# Reading a nanobody interface on a desulfoferrodoxin domain, swap by swap

The surface this nanobody covers combines a strand rich in isoleucine with neighbouring loops and the target's C-terminal tail, where greasy side chains lie among glutamates. The target is a desulfoferrodoxin ferrous iron-binding domain-containing protein from Actinomycetota. Every structure here, and every gain or loss in binding, is a computational estimate rather than a measurement.

Target sequence: MEVQTATDPAKLTETEEKHIPIIEIEGTEVVVKIGKKAHPMEEDHFIEWIELYQNSHLLSRKNLRPGRKPETLFHLRGEEGSLYAIAFCNKHGAWQSEEIF

Starting nanobody: QVQLQESGGGLVQPGGSLRLSCAASGLTFSYYLMGWFRQAPGKEREFVAMIFPRGGRTDYADSVKGRFTISRDNGKNTVYLQMDSLKPEDTAVYYCAASNIVSIALFRGGEKLSWGQGTQVTVSS

Folding the sequences together gives this model.
């Protein structure tokens, strides 16, 4: 599955603003929002799932449903390490956040 | 809550150098994007530089590339801005900024950041 990223992370296109996952860290809790501008969550056009990867391993996948906000919470295991998120849009495919090393 | 305290501002001649420091508290420093903005009189606050959590990845405004260097010391919870080859156009109040939201675009746009009080940099003969 091809995973899309921002062409220029400093200046997102309109499509990228709605799809690139945004990671927000608060202690050991991580909220991932899709994206800078909230993606539609309609029956025929929505974010199906969000994955968070810690130290290059899948921490978990959260399935989303239409009508919910395009965001979810993850709990880190308390260790530092790299982080990135992937979200899947049923119309526009998979999108990856900036990676924190 | 995040507290940011800048230091190191002052008056300097064109071509000179200054090093700004920003001490941070009330945060898990290694998870924060850190950076600097500046505001000249009568102008909007503008992005200068940022550095990713734990360092390594940096980004700069085009106007300061090659002249300014951002760095961080996670052991001291401190971020630095080394400013070389200073120009009168660099005259501004410089603000330290921090974000727990990992997005270069949001940081550059000044959105949802924690801010310091600012330190004045004046470049004049």
């Amino acid at each position: 599955m091809e995973v899309q990223t921002a062409t220029d992370p400093a200046k997102l296109t309109e499509t990228e603003e709605k799809h690139i996952p945004i990671i927000e860290i608060e202690g050991t809790e991580v909220v991932v929002k899709i994206g800078k501008k909230a993606h539609p969550m309609e029956e025929d056009h929505f974010i199906e799932w969000i994955e968070l990867y810690q130290n290059s391993h899948l921490l978990s996948r959260k399935n989303l449903r239409p009508g919910r906000k395009p965001e979810t919470l993850f709990h880190l295991r308390g260790e530092e390490g790299s982080l990135y998120a992937i979200a899947f849009c049923n119309k526009h495919g998979a999108w990856q956040s900036e990676e924190i090393f | 809550q995040v507290q940011l305290q800048e230091s190191g501002g002052g008056l300097v001649q064109p071509g000179g150098s200054l090093r700004l420091s920003c001490a941070a508290s009330g945060l898990t420093f290694s998870y924060y994007l850190m950076g600097w903005f500046r505001q000249a009189p009568g102008k909007e606050r503008e992005f200068v530089a940022m550095i990713f959590p734990r360092g390594g990845r940096t980004d700069y405004a085009d106007s300061v590339k090659g002249r300014f260097t951002i760095s961080r010391d996670n052991g001291k919870n401190t971020v630095y801005l080394q400013m070389d080859s200073l120009k009168p156009e660099d005259t501004a109040v410089y603000y330290c900024a921090a974000s727990n939201i990992v997005s270069i675009a949001l940081f550059r746009g000044g959105e949802k950041l924690s801010w310091g009080q600012g330190t004045q940099v004046t470049v004049s003969s």

Residues are numbered sequentially along each chain, without an antibody numbering scheme. At the start, the binder's CDR3 runs along target residues Ile22 to Ile25, pairing backbone to backbone, then reaches target Pro9, Ala10, Leu12 and Lys36. CDR2 meets the target's Glu80 and its tail, Glu98 to Phe101, while CDR1 touches target Ile25.

All swaps are in the binder. Each candidate is compared with the parent, the best design up to that point.

## S30V+D59Q+S103E

Does S30V+D59Q+S103E match, exceed or fall short of the parent's binding? It is predicted to fall far short.

In the parent, Ser30 in CDR1 grazes target Glu80, Asp59 in CDR2 grazes target Ala10, and Ser103 in CDR3 rests against target Ile22. The candidate cannot be placed reliably on the target, so there are no new contacts to read. A charged glutamate beside isoleucine is a plausible liability, but the three swaps cannot be separated.

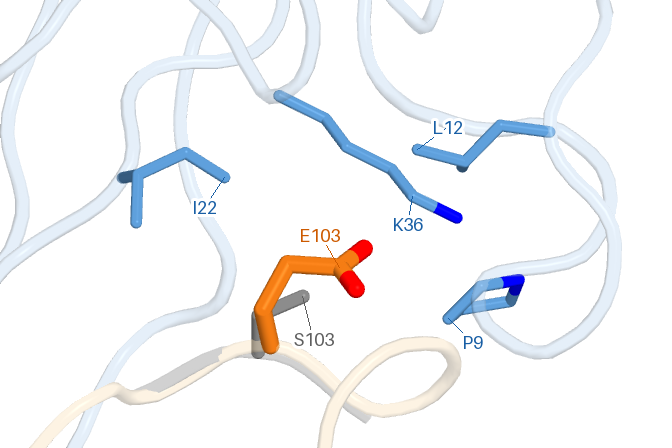
S103E near target Pro9, Leu12, Ile22 and Lys36, with the old side chain gray, the new one orange and target residues blue. These views use one predicted model apiece and draw its polar contacts as dashes; a bond that most other predictions lack is treated as absent in the text.

## P53L+S103M+R108V

What does P53L+S103M+R108V do to the strength of the complex? It weakens the modelled complex greatly.

Leu53 in CDR2 keeps proline's contact with target Ile100. Met103 reaches beyond target Ile22 to Leu12, Ile20 and Lys36, while Val108 in CDR3 only brushes target Ala10, where arginine rested. Binder Arg54 loses its hydrogen bond to the target Gly81 backbone, and binder Asn100 no longer nestles against target Ile25. Methionine's wider reach does not rescue this combination.

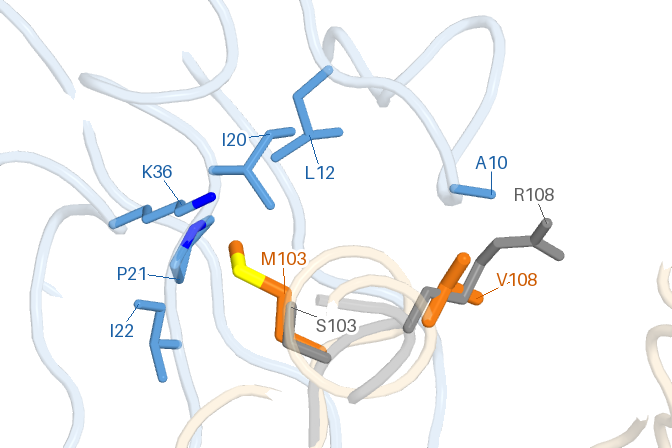
S103M and R108V with target Ala10, Leu12, Ile20, Ile22 and Lys36.

## S103N

If only swaps that improve binding are worth keeping, does S103N qualify? It does not; predicted binding drops sharply.

Asparagine touches target Ile22 as serine did. Binder Leu106 gains contact with that isoleucine, and binder Arg54 again loses its bond to target Gly81. These small shifts hardly explain the drop, though a larger polar group may sit poorly against this greasy patch.

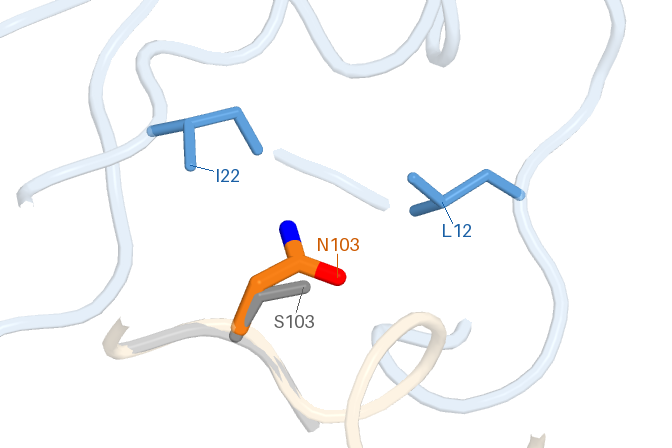
S103N beside target Leu12 and Ile22.

## N100L

Could N100L boost affinity for the target? No, it is expected to reduce binding severely.

The parent's Asn100, in CDR3, pairs its backbone with target Ile25 and lies against that residue. Its side chain also hydrogen-bonds to the Ile25 backbone and to target Glu26. With leucine, no dependable binding arrangement emerges. Leucine is similar in size but has no polar group, which suggests that the amide's bonding matters.

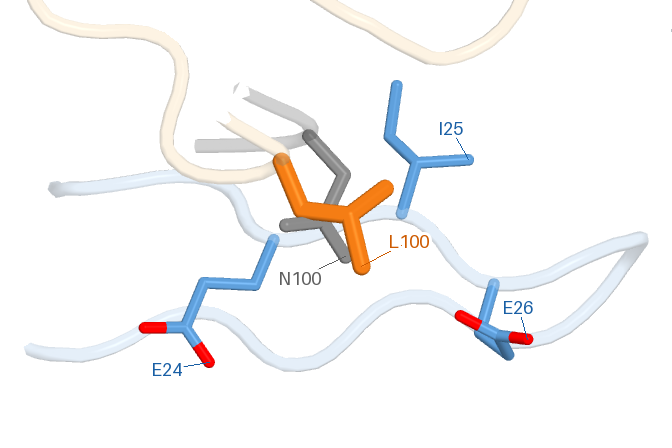
N100L beside target Glu24, Ile25 and Glu26.

## N100E

What should N100E mean for target engagement? Much weaker engagement is predicted.

Again the candidate finds no convincing position. Glutamate is polar, but it cannot donate hydrogen bonds as asparagine does, and it brings negative charge near target Glu24 and Glu26. Polarity alone seems insufficient here.

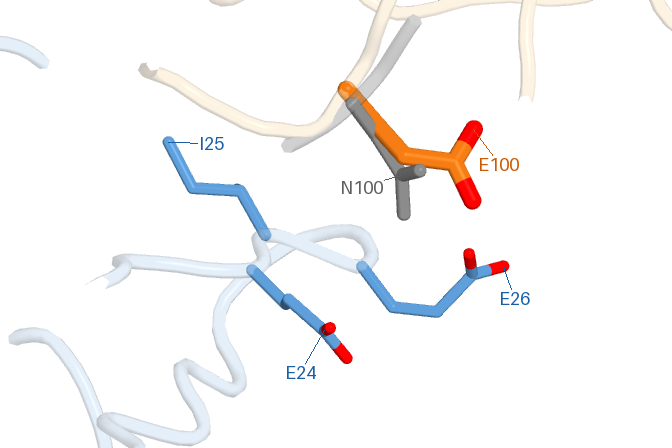
N100E with target Glu24, Ile25 and Glu26.

## R108Y

Is R108Y likely to harm binding? Yes, and the computed loss is large.

Tyrosine retains arginine's contact with target Ala10, and binder Ile104 picks up target Glu98, so the contacts offer no explanation. Arginine's positive charge may be useful on an acidic target, although it makes no salt bridge to the target in the parent.

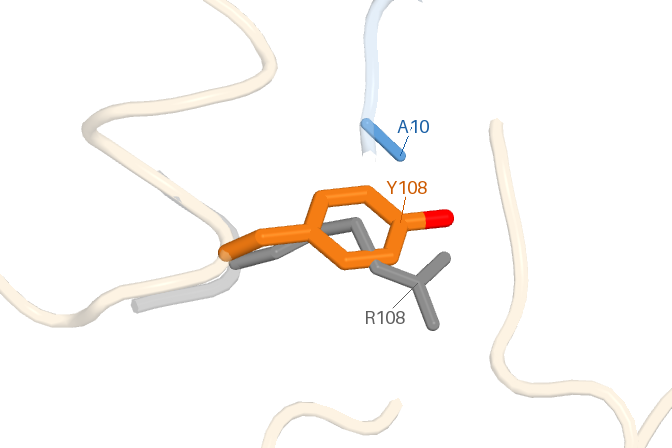
R108Y next to target Ala10.

## I104A

Does I104A bind as well as the parent, better or worse? It is predicted to bind better.

Alanine keeps isoleucine's contacts with target Pro9 and Ala10, and its backbone now hydrogen-bonds to target Glu98. Binder Tyr31 also gains contact with target Glu80. Trimming this CDR3 side chain may let the loop settle more comfortably without giving up its neighbours. This candidate becomes the parent.

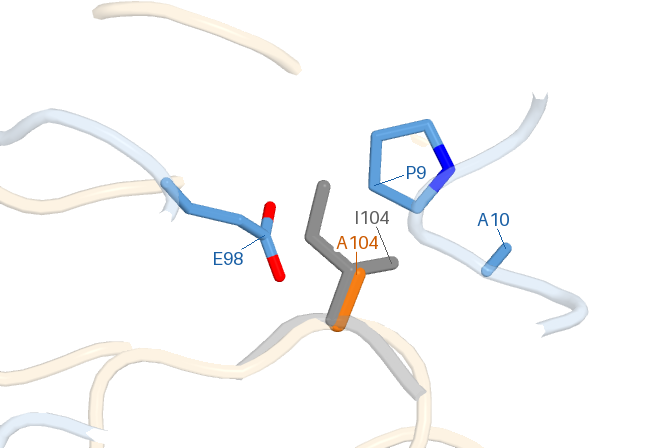
I104A among target Pro9, Ala10 and Glu98.

## P53L+V102L+A104L

How does P53L+V102L+A104L change the strength of the complex? The prediction is a weaker complex.

Leu53 stays against target Ile100 and adds a backbone bond with target Phe101. Leu102 in CDR3 keeps valine's backbone pairing with target Ile23 and its contacts with target Ile23 and Ile100, adding Ile25. Leu104 preserves alanine's contacts.

Elsewhere, binder Phe52 shifts from target Glu98 to Ile100, and binder Arg54 loses its bond to the target Phe101 backbone. Binder Lys112 also moves away from the like charge of target Lys33. The added bulk may disturb CDR2, but no single swap can be blamed.

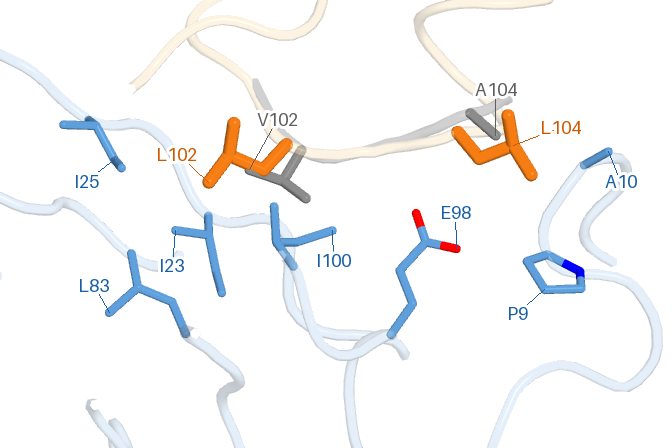
V102L and A104L with target Pro9, Ala10, Ile23, Ile25, Glu98 and Ile100.

## S30Y+Y31W+V102P

With room only for improvements, does S30Y+Y31W+V102P make the cut? No, predicted binding goes down.

Tyr30 trades serine's hydrogen bond to target Glu80 for contact with Glu79 and Glu80. Trp31 keeps tyrosine's contacts with target Ile25, Glu80, Leu83 and Ile100 and adds Leu76 and Glu79, while its hydrogen bond moves from the Gly81 backbone to that of Glu79.

Pro102 touches target Ile25 and Ile100 but loses Ile23, including the backbone bond. Proline has no backbone NH to donate, making broken strand pairing a reasonable suspect among these changes.

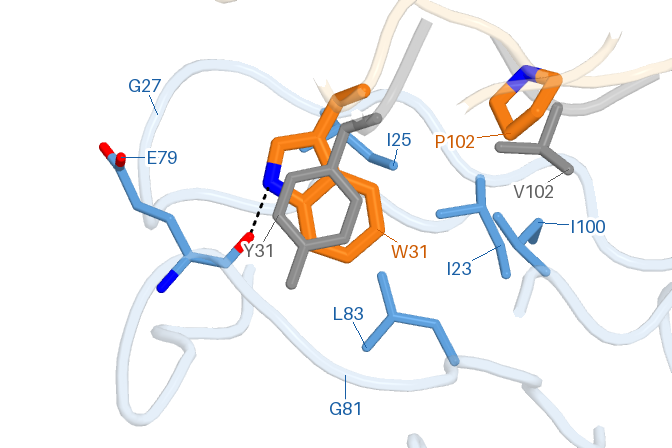
Y31W and V102P with target Ile23, Ile25, Glu79, Gly81, Leu83 and Ile100.

## V102L+A104F+A105Y

Might V102L+A104F+A105Y raise affinity? No, a steep fall is predicted.

Leu102 again adds target Ile25. Phe104 keeps target Pro9 but loses Ala10 and the backbone bond to Glu98. Next along CDR3, Tyr105 keeps target Leu12, reaches Lys11 and Lys36, and hydrogen-bonds to Glu17, but gives up Ala10 and the backbone pairing with Pro9. Binder Arg54 also loses its bond to target Phe101. The rings may push the loop off its backbone anchors, though their effect is entangled with the leucine's.

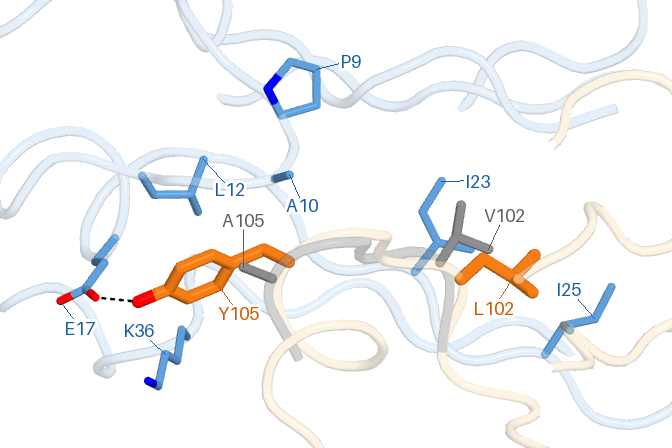
A105Y and V102L with target Pro9, Leu12, Glu17, Ile23, Ile25 and Lys36.

## V102L

What consequence does V102L alone have for engagement? The modelled engagement is much weaker.

Leucine keeps valine's contacts and adds target Ile25. Binder Phe52 gains target Ile100, and binder Arg54 gains a backbone pairing with target Phe101, while binder Ser30 loses its hydrogen bond to target Glu80. That one loss is a thin explanation for so large a drop. Whatever the cause, the extra hydrophobic contact does not pay off in this parent.

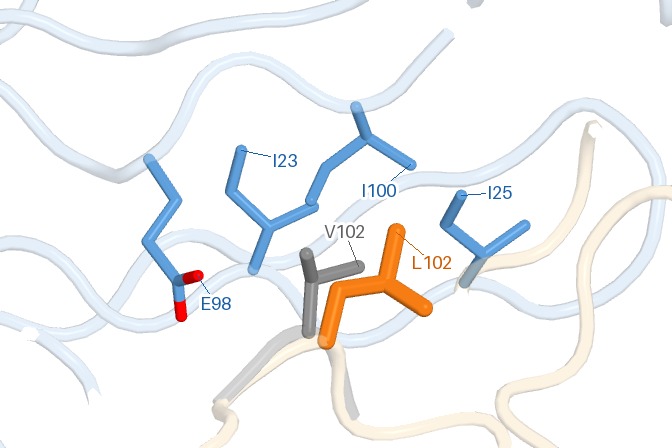
V102L among target Ile23, Ile25, Glu98 and Ile100.

## R54K+S103T+L106N

Should R54K+S103T+L106N be expected to hurt binding? Yes, the predicted harm is severe.

The parent's Arg54 forms a salt bridge with target Glu80, lies against Gly81 and bonds to the Phe101 backbone. Its Ser103 skims target Ile22 and Glu98, and its Leu106, in CDR3, leans on target Lys36. The candidate has no trustworthy placement. Lysine offers fewer hydrogen-bond donors than arginine, threonine adds a branch, and asparagine removes greasy surface; any of these could contribute.

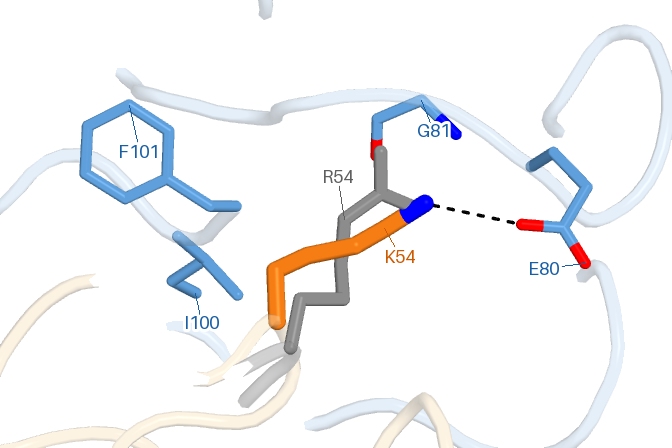
R54K near target Glu80, Gly81, Ile100 and Phe101.

## Y31K+F52H+V102L

Does Y31K+F52H+V102L equal, surpass or trail the parent? Its predicted binding surpasses the parent's.

Lys31 keeps target Ile25 and forms a salt bridge with Glu79, giving up tyrosine's other contacts. His52 in CDR2 leaves target Glu98 for Ile100 and Phe101, hydrogen-bonding to the latter's backbone. Leu102 spans target Ile23, Ile25 and Ile100 with its strand pairing intact.

The binder shifts on the target. Its Arg54 now bonds to target Phe101 through its own backbone, and its Arg57 exchanges a salt bridge with target Glu98 for contact with Phe101. Binder Ser103 gains a hydrogen bond to target Glu98, while binder Asn100 loses the one to target Glu26.

Since V102L alone fares badly, the gain appears to need one or both of its companions. Perhaps replacing tyrosine frees room around the isoleucines for leucine. All three swaps pass into the new parent.

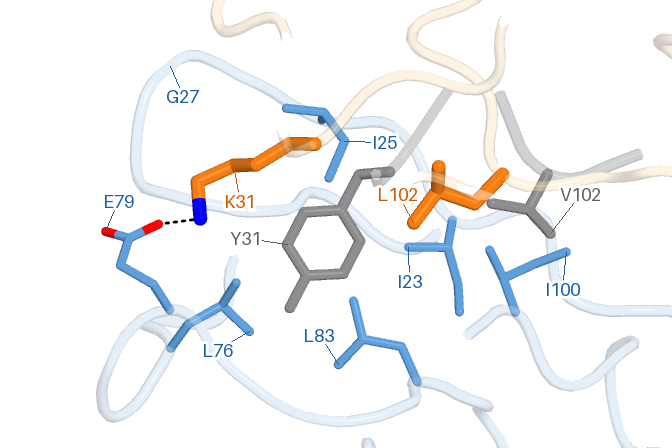
Y31K and V102L with target Ile23, Ile25, Leu76, Glu79, Leu83 and Ile100.

## L106Y

What effect does L106Y have on the complex? It strengthens the modelled complex.

Tyrosine keeps leucine's contact with target Lys36 and extends to Ile22. Its broad ring plausibly suits both the isoleucine and the hydrocarbon stem of the lysine. Binder Ser103 settles against target Ile22, and binder Ala104 against target Pro9 and Ala10, although binder Ser103 and Ala105 lose hydrogen bonds to target Glu98 and Ala105 loses some contact with Pro9. Tyr106 is carried forward.

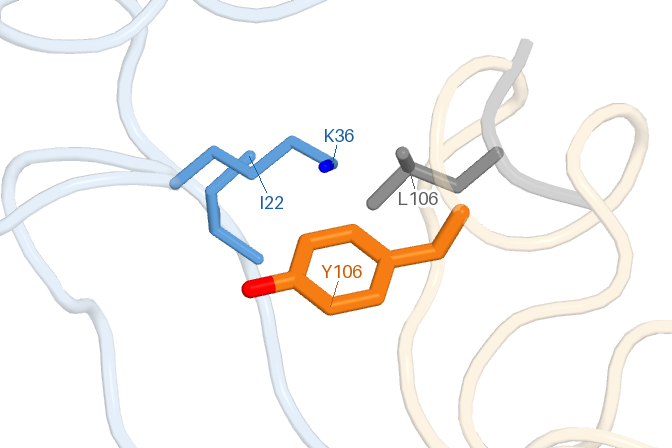
L106Y beside target Ile22 and Lys36.

## I101T

If a swap must improve binding to earn its place, does I101T earn one? It does not; computed binding falls a long way.

Threonine touches target Glu24, as the CDR3 isoleucine did. Binder Leu33 gains target Ile100 and binder Lys112 forms a salt bridge with target Glu24, but binder Ser103 and Ala104 lose their snug contacts with target Ile22, Pro9 and Ala10. The larger, greasier isoleucine may help hold the rest of the loop in position.

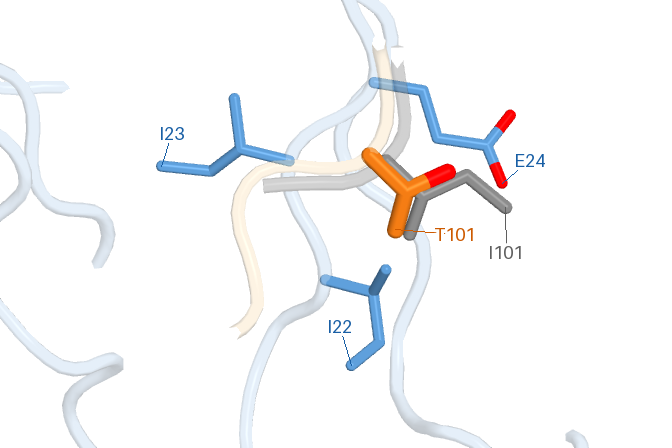
I101T alongside target Ile22, Ile23 and Glu24.

## P53W

Can P53W tighten the binder's hold? No, it is predicted to loosen it greatly.

Tryptophan extends proline's contact with target Ile100 to Leu83 and Phe101. However, binder His52 loses both its contact and its hydrogen bond with target Phe101, and binder Asn100 no longer lies against target Ile25. The big ring seems to displace its neighbours, and proline's rigidity may also be missed.

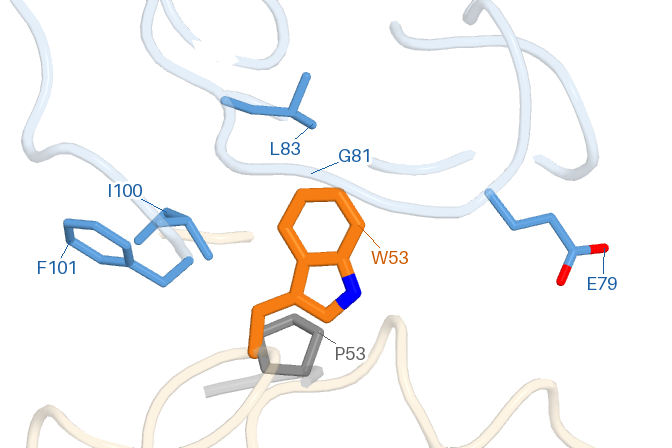
P53W with target Glu79, Gly81, Leu83, Ile100 and Phe101.

## R54H+S103H+A104V

How should R54H+S103H+A104V affect engagement? Weaker engagement is expected.

His54 keeps the backbone pairing with target Phe101, but an ordinary hydrogen bond replaces the salt bridge to target Glu80, and the Gly81 contact goes. His103 still touches target Ile22. Val104 retains its backbone bond to target Glu98 and leans that way, leaving Pro9 and Ala10. Binder Ala105 gains target Ala10 but loses Leu12 and Lys36. Both the lost charge pair and the rearranged CDR3 are plausible causes.

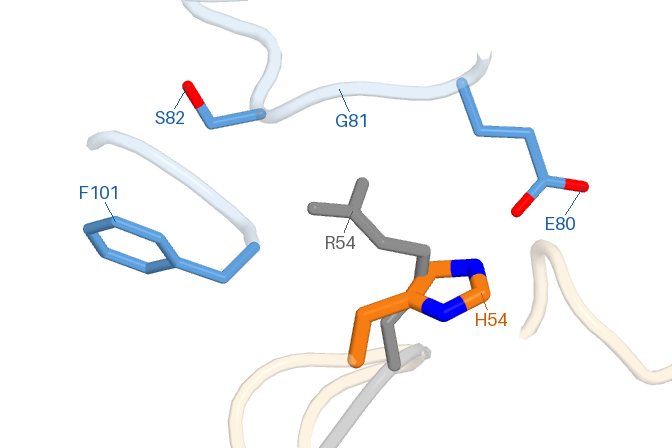
R54H near target Glu80, Gly81, Ser82 and Phe101.

## N100M

Is N100M likely to be harmful? Yes, predicted binding declines.

Methionine preserves the backbone pairing and contact with target Ile25, but cannot make asparagine's side-chain hydrogen bond to that backbone. Binder Ala105 also loses target Lys36. As with leucine and glutamate, the missing amide offers a consistent explanation.

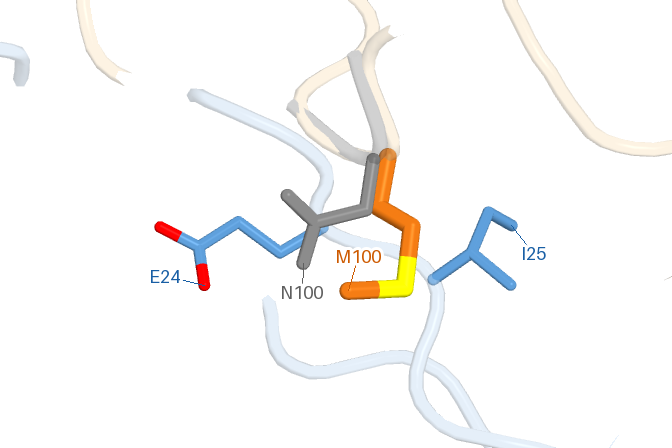
N100M next to target Glu24 and Ile25.

## The resulting design

The best design overall is the L106Y candidate, which carries Y31K+F52H+V102L+I104A+L106Y. It is predicted to bind far better than the starting nanobody, with a confidently modelled interface.

Final nanobody: QVQLQESGGGLVQPGGSLRLSCAASGLTFSKYLMGWFRQAPGKEREFVAMIHPRGGRTDYADSVKGRFTISRDNGKNTVYLQMDSLKPEDTAVYYCAASNILSAAYFRGGEKLSWGQGTQVTVSS

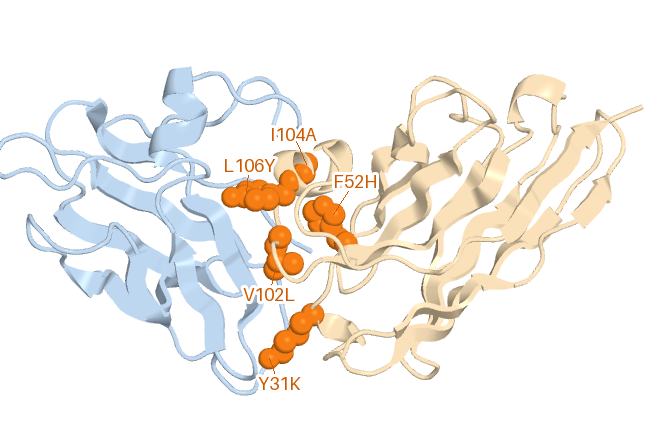
The whole final complex, with the target pale blue, the binder pale orange and side chains that differ from the start as orange spheres.

## What this target wants from a binder

The predictions favor a CDR3 that pairs its backbone with target Ile23, Ile25 and Pro9. Along that loop, they prefer asparagine's amide at binder position 100, greasy isoleucine at 101, small serine at 103 and alanine at 104. Tyrosine at 106 covers target Ile22 and Lys36. Ala105 and Arg108 are best retained, although the evidence for the alanine comes from a combined swap and the arginine's role is unclear.

Around the target's tail and acidic loop, the favored design keeps compact Pro53 against target Ile100 and Arg54 paired with target Glu80. Lys31, His52 and Leu102 are supported as a set, with histidine bonding to the target Phe101 backbone and leucine lying among the target's isoleucines.

The predictions discourage replacing binder Asn100, enlarging positions 53 or 103, adding Leu102 by itself, and combinations that sacrifice backbone pairing or the Arg54 salt bridge. A side chain that touches more of this target often comes with a loss nearby, so each swap is best judged together with what happens to its neighbours.